The target is ATP synthase subunit s, mitochondrial, from Oppiidae, possibly a single domain of the protein.

Target sequence: MCSISETLIARLILTIHFTHSYLSSHYLRPDASRIETVGAERAAAEWLLKNGASVKWTQSNQWIKDYNTLALEDGKHSIKEIDATDSSITHIGFDHLKGLQSLDTFVIKSNGYIEDKALEMLGICSQSLKHLEIISCIGVTDKGVLSLTQLKNLKYLKLFDLPSVSDREKCLNHLKSGLNCDIDWKEVKPRK

Starting minibinder sequence: PSEEEKAKMILREVLAYLKRMRVIFRAHLREALRNGGSRENIDQLTYGLRIIREDMIEIEKIL

Folding the sequences together gives this model.
């Protein structure tokens, strides 16, 4: 009769534990030891680059997209802009935003993993965040959009191509009543 | 279902998990190599892919 050996079972458990733990610690959650070693700004930048996002420092016009470029820097820097276009970030990593002092601009475009929880967590950076774009994110619904009213310091909000939002006009009216910023939310043109 | 059939159903679920992890680890390894990830990170991703492959081979011998 076929019998799964105890040795094979032990190997499978160890593999599952390793793969899950490694992803959680290196790609998803903040690492307190890493933050202590390199600081919150650098640890967040590492998280963003590992997940395909790009960052721009407060005193630079250059986008950092390459982990090698980040590894060669030897000064303390503050993240001003995040471009998370085509990135794999999820809300699980958004606790990294707690350590950011100067975040001004956050663009999330074409991300299949972001849901309403991530938008709710943007409140973490409400004191500094001025410019937010959320484009082509299928996991975002009316609830997530309405949570953006907490971002009282926004100067510009762009929303576009959010297919899981059921009542765009109602959301837009709430955003206008709750925020004092330039809101850009064009309708997707009907295709004949 | 027999005990053998139940065991094989579980192994198929584990195999499916391992296939998903292989895709994810390959993607992260590719990103780390392209963007100059740390040597430790590359080594851990490579190790993960090796143990995933070894376990898949053992499961497929049973299925």
């Amino acid at each position: 009769m076929c019998s799964i050996s105890e040795t094979l079972i032990a190997r499978l458990i160890l593999t599952i534990h390793f793969t899950h733990s490694y992803l959680s610690s290196h790609y998803l959650r903040p690492d307190a030891s890493r933050i202590e070693t390199v600081g919150a700004e650098r640890a967040a930048a590492e998280w963003l680059l590992k997940n395909g996002a790009s960052v721009k420092w407060t005193q630079s016009n250059q986008w950092i997209k390459d982990y090698n470029t980040l590894a060669l820097e030897d000064g303390k820097h503050s993240i001003k802009e995040i471009d998370a276009t085509d990135s794999s970030i999820t809300h699980i990593g958004f606790d990294h935003l707690k350590g950011l002092q100067s975040l001004d601009t956050f663009v999330i475009k074409s991300n299949g993993y972001i849901e309403d929880k991530a938008l709710e967590m943007l409140g973490i950076c409400s004191q500094s965040l001025k410019h937010l774009e959320i484009i082509s994110c299928i996991g975002v619904t009316d609830k997530g959009v309405l949570s953006l009213t907490q971002l009282k310091n926004l100067k510009y909000l762009k929303l576009f191509d959010l297919p899981s939002v059921s009542d765009r006009e109602k959301c837009l009216n709430h955003l206008k009543s709750g925020l004092n910023c330039d809101i850009d939310w064009k309708e997707v043109k009907p295709r004949k | 279902p027999s005990e053998e059939e139940k065991a094989k159903m579980i192994l198929r679920e584990v195999l499916a998990y391992l296939k998903r992890m292989r895709v994810i680890f390959r993607a992260h390894l590719r990103e780390a190599l392209r963007n100059g990830g740390s040597r430790e990170n590359i080594d851990q991703l490579t190790y993960g892919l090796r143990i995933i492959r070894e376990d898949m081979i053992e499961i497929e011998k049973i299925l």

All structures and outcomes described here come from computational predictions of the binding interface, and none has been measured.

## Round 1: position 48

The binder carrying tyrosine in place of Gly48 is predicted to match the reference, initially the starting design, in binding the target. Gly48, in the binder's second helix, only grazes target Phe18, whereas the tyrosine rests against Phe18, Thr19 and Tyr22. However, binder Phe25 and Tyr47 lose Phe18, and Met21 loses Thr19. The ring seems to redistribute packing more than add to it, and glycine is retained.

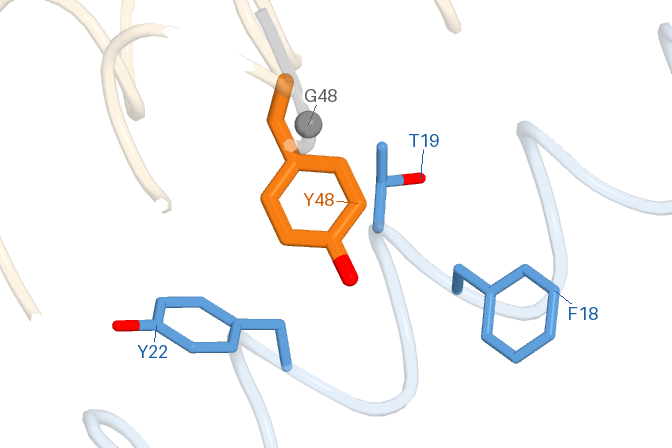
Tyrosine (orange) in place of Gly48 (gray), with target Phe18, Thr19 and Tyr22 (blue). Each close-up shows one of several predicted models, with close polar atoms joined by dashes; the discussion ignores those that don't recur across predictions.

## Round 2: position 54

Assessed with arginine in place of Glu54, the binder is predicted to perform like the reference. The glutamate, in the second helix, has little contact with target Arg11. Arginine lies against that residue but brings like charges together, so packing and repulsion may cancel. Glu54 stays.

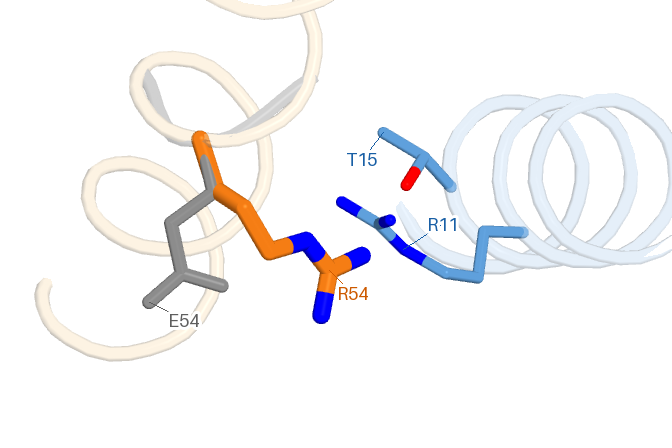
Arginine in place of Glu54 near target Arg11 and Thr15, with the earlier binder superimposed on the new pose.

## Round 3: positions 35, 41, 48 and 62

Following the introduction of tyrosine in place of Asn35, Asn41 and Ile62, and phenylalanine in place of Gly48, the complex shows impaired predicted binding. The binder shifts on the target. Tyr35, in the first helix, meets target Arg34, leaving the region around Leu49 and Lys65 that asparagine brushed. Tyr41 keeps a hydrogen bond to target Tyr22 but loses the one to Tyr27. Phe48 contacts target Phe18 and Tyr22, and Tyr62 reaches Ser3, Ile4 and Leu8, while binder Phe25 loses Phe18 and Leu23. The added rings may be too bulky collectively, although none can be singled out, and all are discarded.

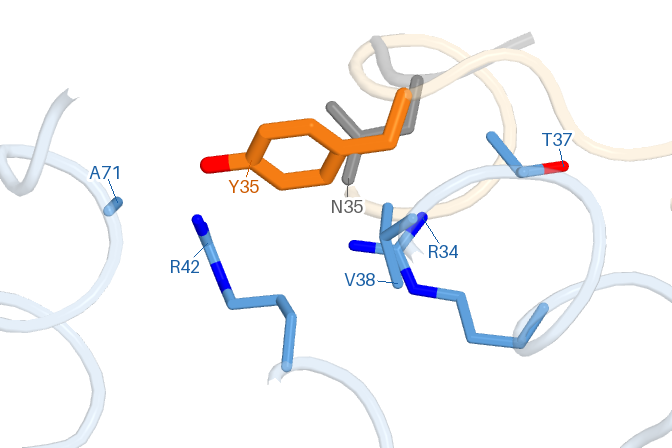
Tyrosine in place of Asn35 near target Arg34, Thr37 and Val38, with the earlier binder superimposed on the new pose.

## Round 4: positions 7, 17, 31 and 62

With methionine in place of Ala7, aspartate in place of Tyr17, threonine in place of Glu31 and phenylalanine in place of Ile62, the predicted result is improved binding. In the first helix, Met7 preserves the contact with target Ile4, and Thr31 remains as peripheral as the glutamate. Asp17 exchanges tyrosine's packing against target Ile16 and hydrogen bond to Thr19 for a hydrogen bond to His20, a natural partner for a carboxylate. Binder Val14 now covers Ile16.

At the end of the second helix, where isoleucine scarcely reached the target, Phe62 settles against Ser3, Ile4 and Leu8. Both this hydrophobic cover and the His20 bond are plausible contributors, but their effects cannot be separated. The variant becomes the reference with all four replacements.

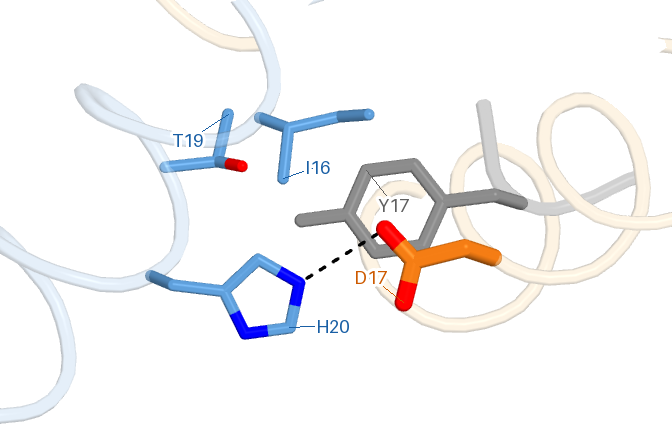
Aspartate in place of Tyr17, with target Ile16, Thr19 and His20.

## Round 5: positions 4, 21, 25 and 62

Given glycine in place of Glu4, glutamate in place of Met21, glutamine in place of Phe25 and tyrosine in place of Phe62, the variant is expected to fall far short of the reference in binding. No reliable bound arrangement emerges, so interpretation rests on the old contacts. Glu4 has no lasting partner, but Met21 covers target Thr19, His20 and Leu23, Phe25 covers Thr19 and Tyr22, and Phe62 lies by Ile4 and Leu8. Making the central positions 21 and 25 polar is a likely cause, though not an isolated one. The reference stands.

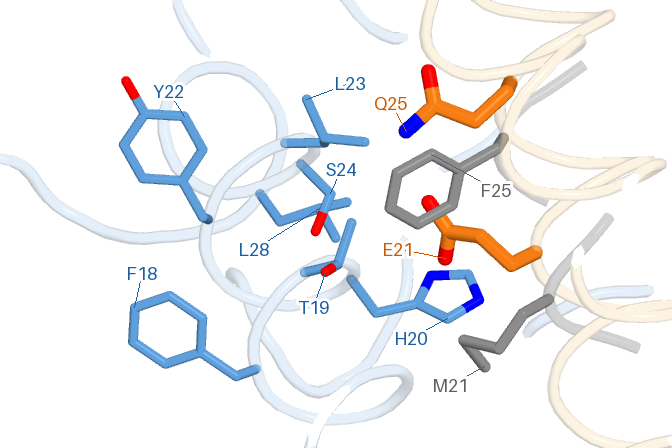
Glutamate in place of Met21 and glutamine in place of Phe25, with target residues including Thr19, His20, Tyr22 and Leu23.

## Round 6: position 35

The binder carrying arginine in place of Asn35 is predicted to outperform the reference in binding the target. In the reference, the asparagine hydrogen-bonds to the backbone of target Leu49 and Lys65 and touches Asp66. Arginine keeps those bonds, adds others to the backbone of Gly52 and Ala53, and lies along Gly52 and Lys65 instead of Asp66. A main-chain hydrogen bond with target Tyr67 persists. The long side chain, tipped with hydrogen-bond donors, appears well suited to this cluster of backbone carbonyls. Arg35 is carried forward.

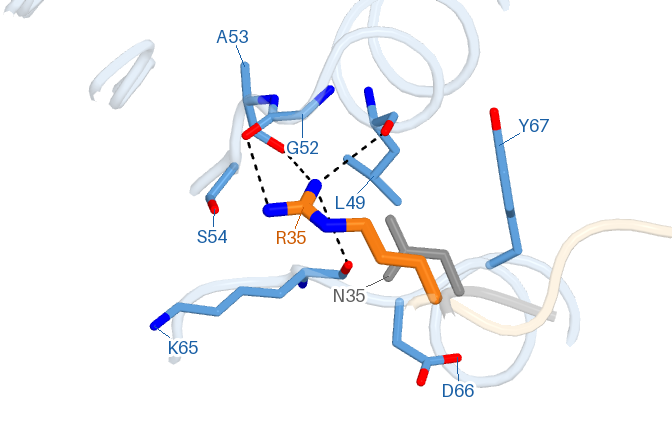
Arginine in place of Asn35, with target residues including Leu49, Gly52, Ala53, Lys65 and Tyr67.

## Round 7: position 47

Assessed with proline in place of Tyr47, the binder is predicted to underperform the reference by a wide margin. Tyr47 lies against target Phe18, and the variant cannot be placed on the target with confidence. Proline removes the aromatic ring and also lacks the amide hydrogen needed within a helix, so distortion of the second helix may matter as much as the lost contact. Tyrosine is kept.

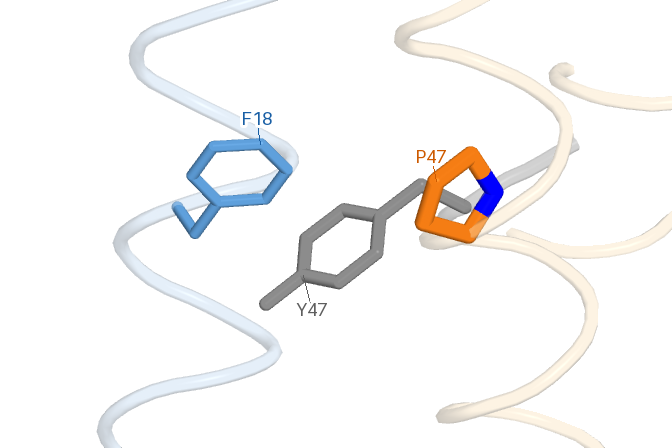
Proline in place of Tyr47, with target Phe18.

## Round 8: position 40

Following the introduction of glutamine in place of Glu40, the complex shows essentially unchanged predicted binding. The glutamate, early in the second helix, merely skims target Tyr22, and glutamine has no consistent partner. The charge at this peripheral position seems to matter little, and the replacement is not adopted.

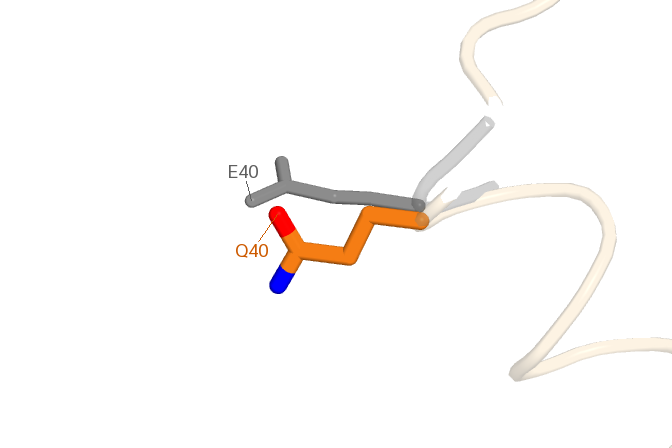
Glutamine in place of Glu40, with no target residue near enough to be drawn.

## Round 9: position 45

With glutamine in place of Leu45, the predicted result is much poorer binding. The leucine, in the second helix, nestles against target Tyr22 and Tyr27. Glutamine still touches Tyr22 and forms a hydrogen bond to Tyr27, but binder Asn41 loses its own bond to that residue. New contacts elsewhere, including those of binder Phe25 with target Phe18 and Leu23, do not compensate. The aromatic rings probably favor a nonpolar neighbor here, since burying an amide carries a desolvation cost. Leu45 remains.

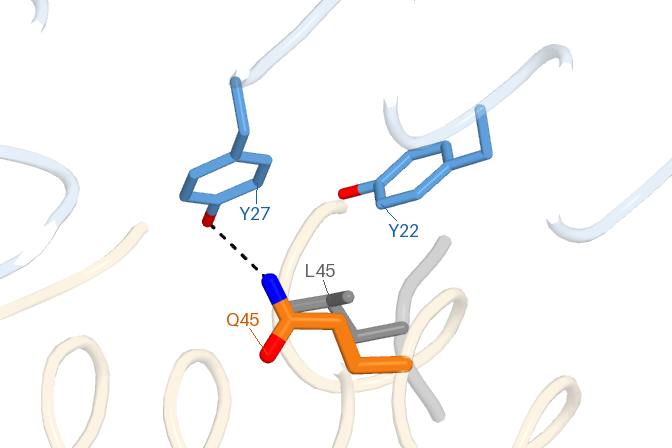
Glutamine in place of Leu45, with target Tyr22 and Tyr27.

## Round 10: position 36

Given lysine in place of Gly36, the variant is expected to fall short of the reference in binding. The glycine lies in the loop between the binder's helices, faintly touching target Tyr67 and Asn68, and lysine only brushes Asn68. These contacts do not explain the loss. Glycine, which is retained, may permit a turn that lysine adopts less readily.

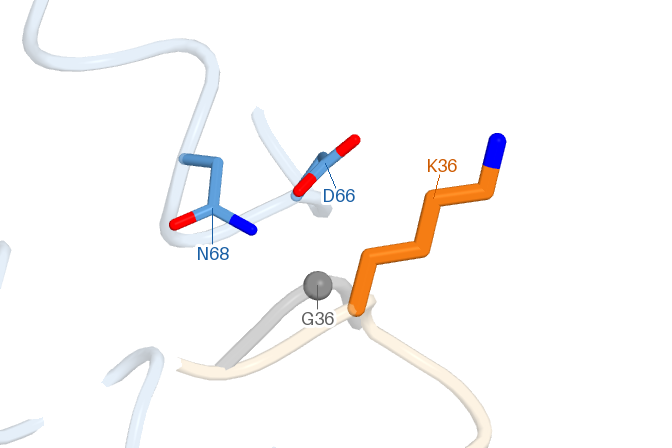
Lysine in place of Gly36, with target Asp66 and Asn68.

## Round 11: position 28

The binder carrying proline in place of His28 is predicted to bind the target far less well than the reference. The histidine rests against target Tyr27, and the variant yields no dependable model of the complex. Beyond removing that contact, proline probably disrupts the first helix, which carries Arg35 toward its partners. The replacement is rejected.

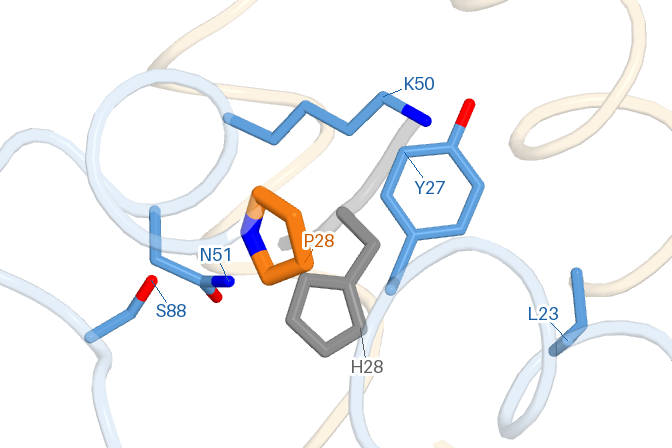
Proline in place of His28, with target residues including Tyr27, Lys50 and Asn51.

## Round 12: positions 18, 20, 28 and 31

Assessed with asparagine in place of Leu18, glutamate in place of Arg20, arginine in place of His28 and glutamate in place of Thr31, the binder is predicted to underperform the reference. Positions 18, 20 and 31 of the first helix have little target contact beforehand and nothing steady afterward. Arg28 keeps the contact with target Tyr27 and adds a hydrogen bond to Asn51. Elsewhere, binder Met21 loses target Leu23, Leu45 loses Tyr27, and Arg35 loses its bond to Gly52. These indirect losses may account for the decline, but cannot be traced to one replacement. None is kept.

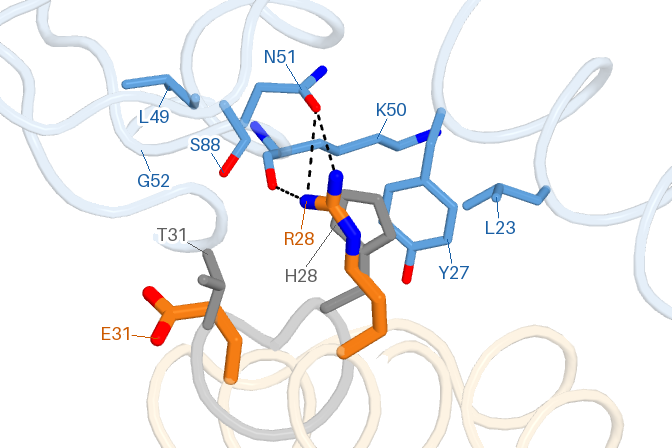
Arginine in place of His28 and glutamate in place of Thr31, with target residues including Tyr27, Lys50, Asn51 and Gly52.

## Round 13: position 52

Following the introduction of methionine in place of Ile52, the complex shows about the same predicted binding. Either side chain reaches target Thr19 from the second helix. Binder Met7 and Leu11 pick up contact with target Ile4, as does Glu58 with Leu8, while Ile51 loses Phe18. The position appears to accept either hydrophobic shape, and isoleucine stays.

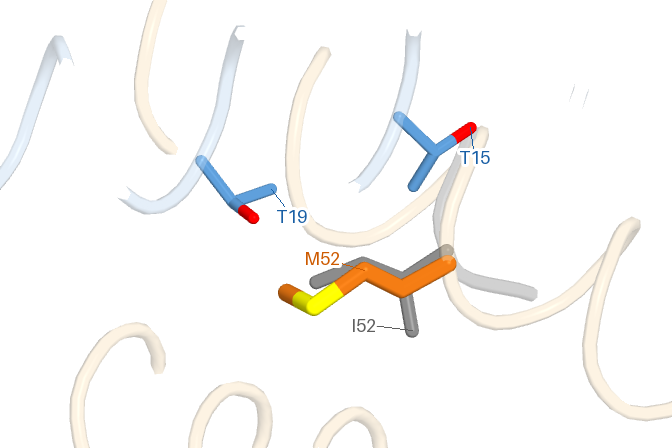
Methionine in place of Ile52, with target Thr15 and Thr19.

## Round 14: position 41

With aspartate in place of Asn41, the predicted result is improved binding. The asparagine, early in the second helix, hydrogen-bonds to target Tyr22 and Tyr27. Aspartate keeps the Tyr22 bond, rests against Tyr27 and forms a salt bridge with target Lys50, although binder Leu45 loses Tyr22. Contacts with target Ile4 and Leu8 also appear, but the same ones brought no net benefit in round 13. The salt bridge, gained with almost no change in side-chain size, is therefore the likelier explanation. Asp41 enters the reference.

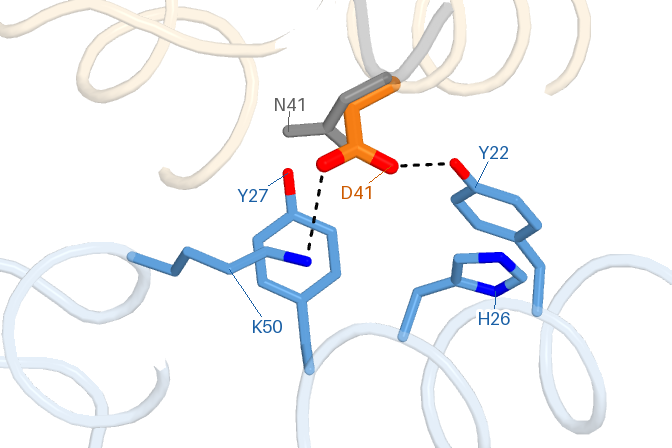
Aspartate in place of Asn41, with target Tyr22, His26, Tyr27 and Lys50.

## Round 15: positions 17, 36, 41 and 55

Given glutamate in place of Asp17, lysine in place of Gly36, serine in place of Asp41 and phenylalanine in place of Asp55, the variant is expected to bind far more weakly than the reference. Its position on the target is uncertain. In the reference, Asp17 bonds to target His20, Asp41 pairs with Lys50, and Asp55 both pairs with Arg11 and hydrogen-bonds to Thr15. Serine and phenylalanine cannot form those salt bridges, and Lys36 was already unfavorable alone, so several causes are plausible. The reference is unchanged.

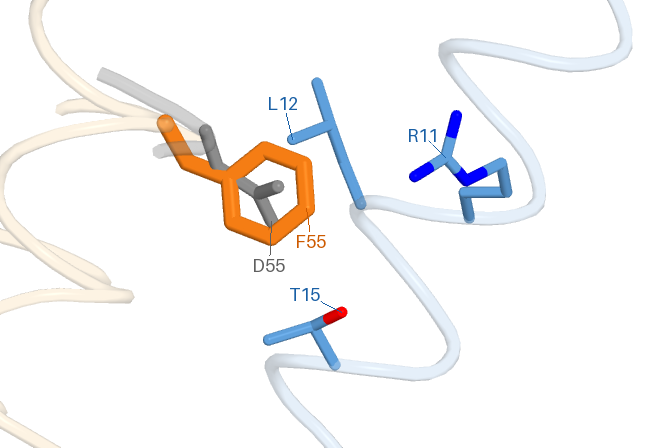
Phenylalanine in place of Asp55, with target Arg11, Leu12 and Thr15.

## The final design and the target's preferences

The best design is that of round 14, which differs from the start by Met7, Asp17, Thr31, Arg35, Asp41 and Phe62. Its interface is modelled with confidence, and its predicted binding is far better than that of the starting design.

Final sequence: PSEEEKMKMILREVLADLKRMRVIFRAHLRTALRRGGSREDIDQLTYGLRIIREDMIEIEKFL

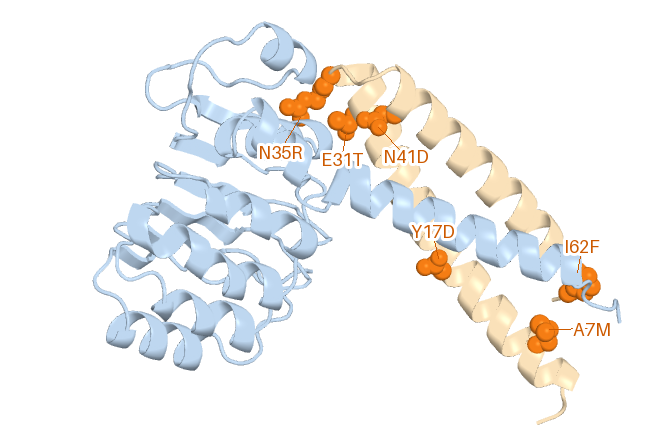
The final complex, with the target in pale blue, the binder in pale orange and side chains that differ from the start as orange spheres.

The predictions favor a largely hydrophobic face along the target's N-terminal helical region. Binder Met7, Leu11 and Phe62 cover the end around Ile4 and Leu8, while Val14 and Ile59 meet Leu12. In the middle, binder Met21, Ile24, Phe25, Tyr47, Ile51 and Ile52 enclose Phe18, Thr19 and Leu23. Binder His28 and Leu45 flank Tyr27, with a clear predicted preference for leucine over glutamine at position 45.

Around this face, the predictions favor specifically matched polar groups. The best supported are arginine at binder position 35, donating hydrogen bonds to the target backbone at Gly52, Ala53 and Lys65, and aspartate at position 41, facing target Lys50 and Tyr22. Binder Asp17 and Asp55 complement target His20 and Arg11, although neither is tested alone.

The predictions disfavor proline at helical positions 28 and 47, lysine at loop position 36 and, less certainly, polar residues at positions 21 and 25 or several new aromatic rings at once. The single replacements tried at positions 40, 48, 52 and 54 are tolerated but bring no expected gain.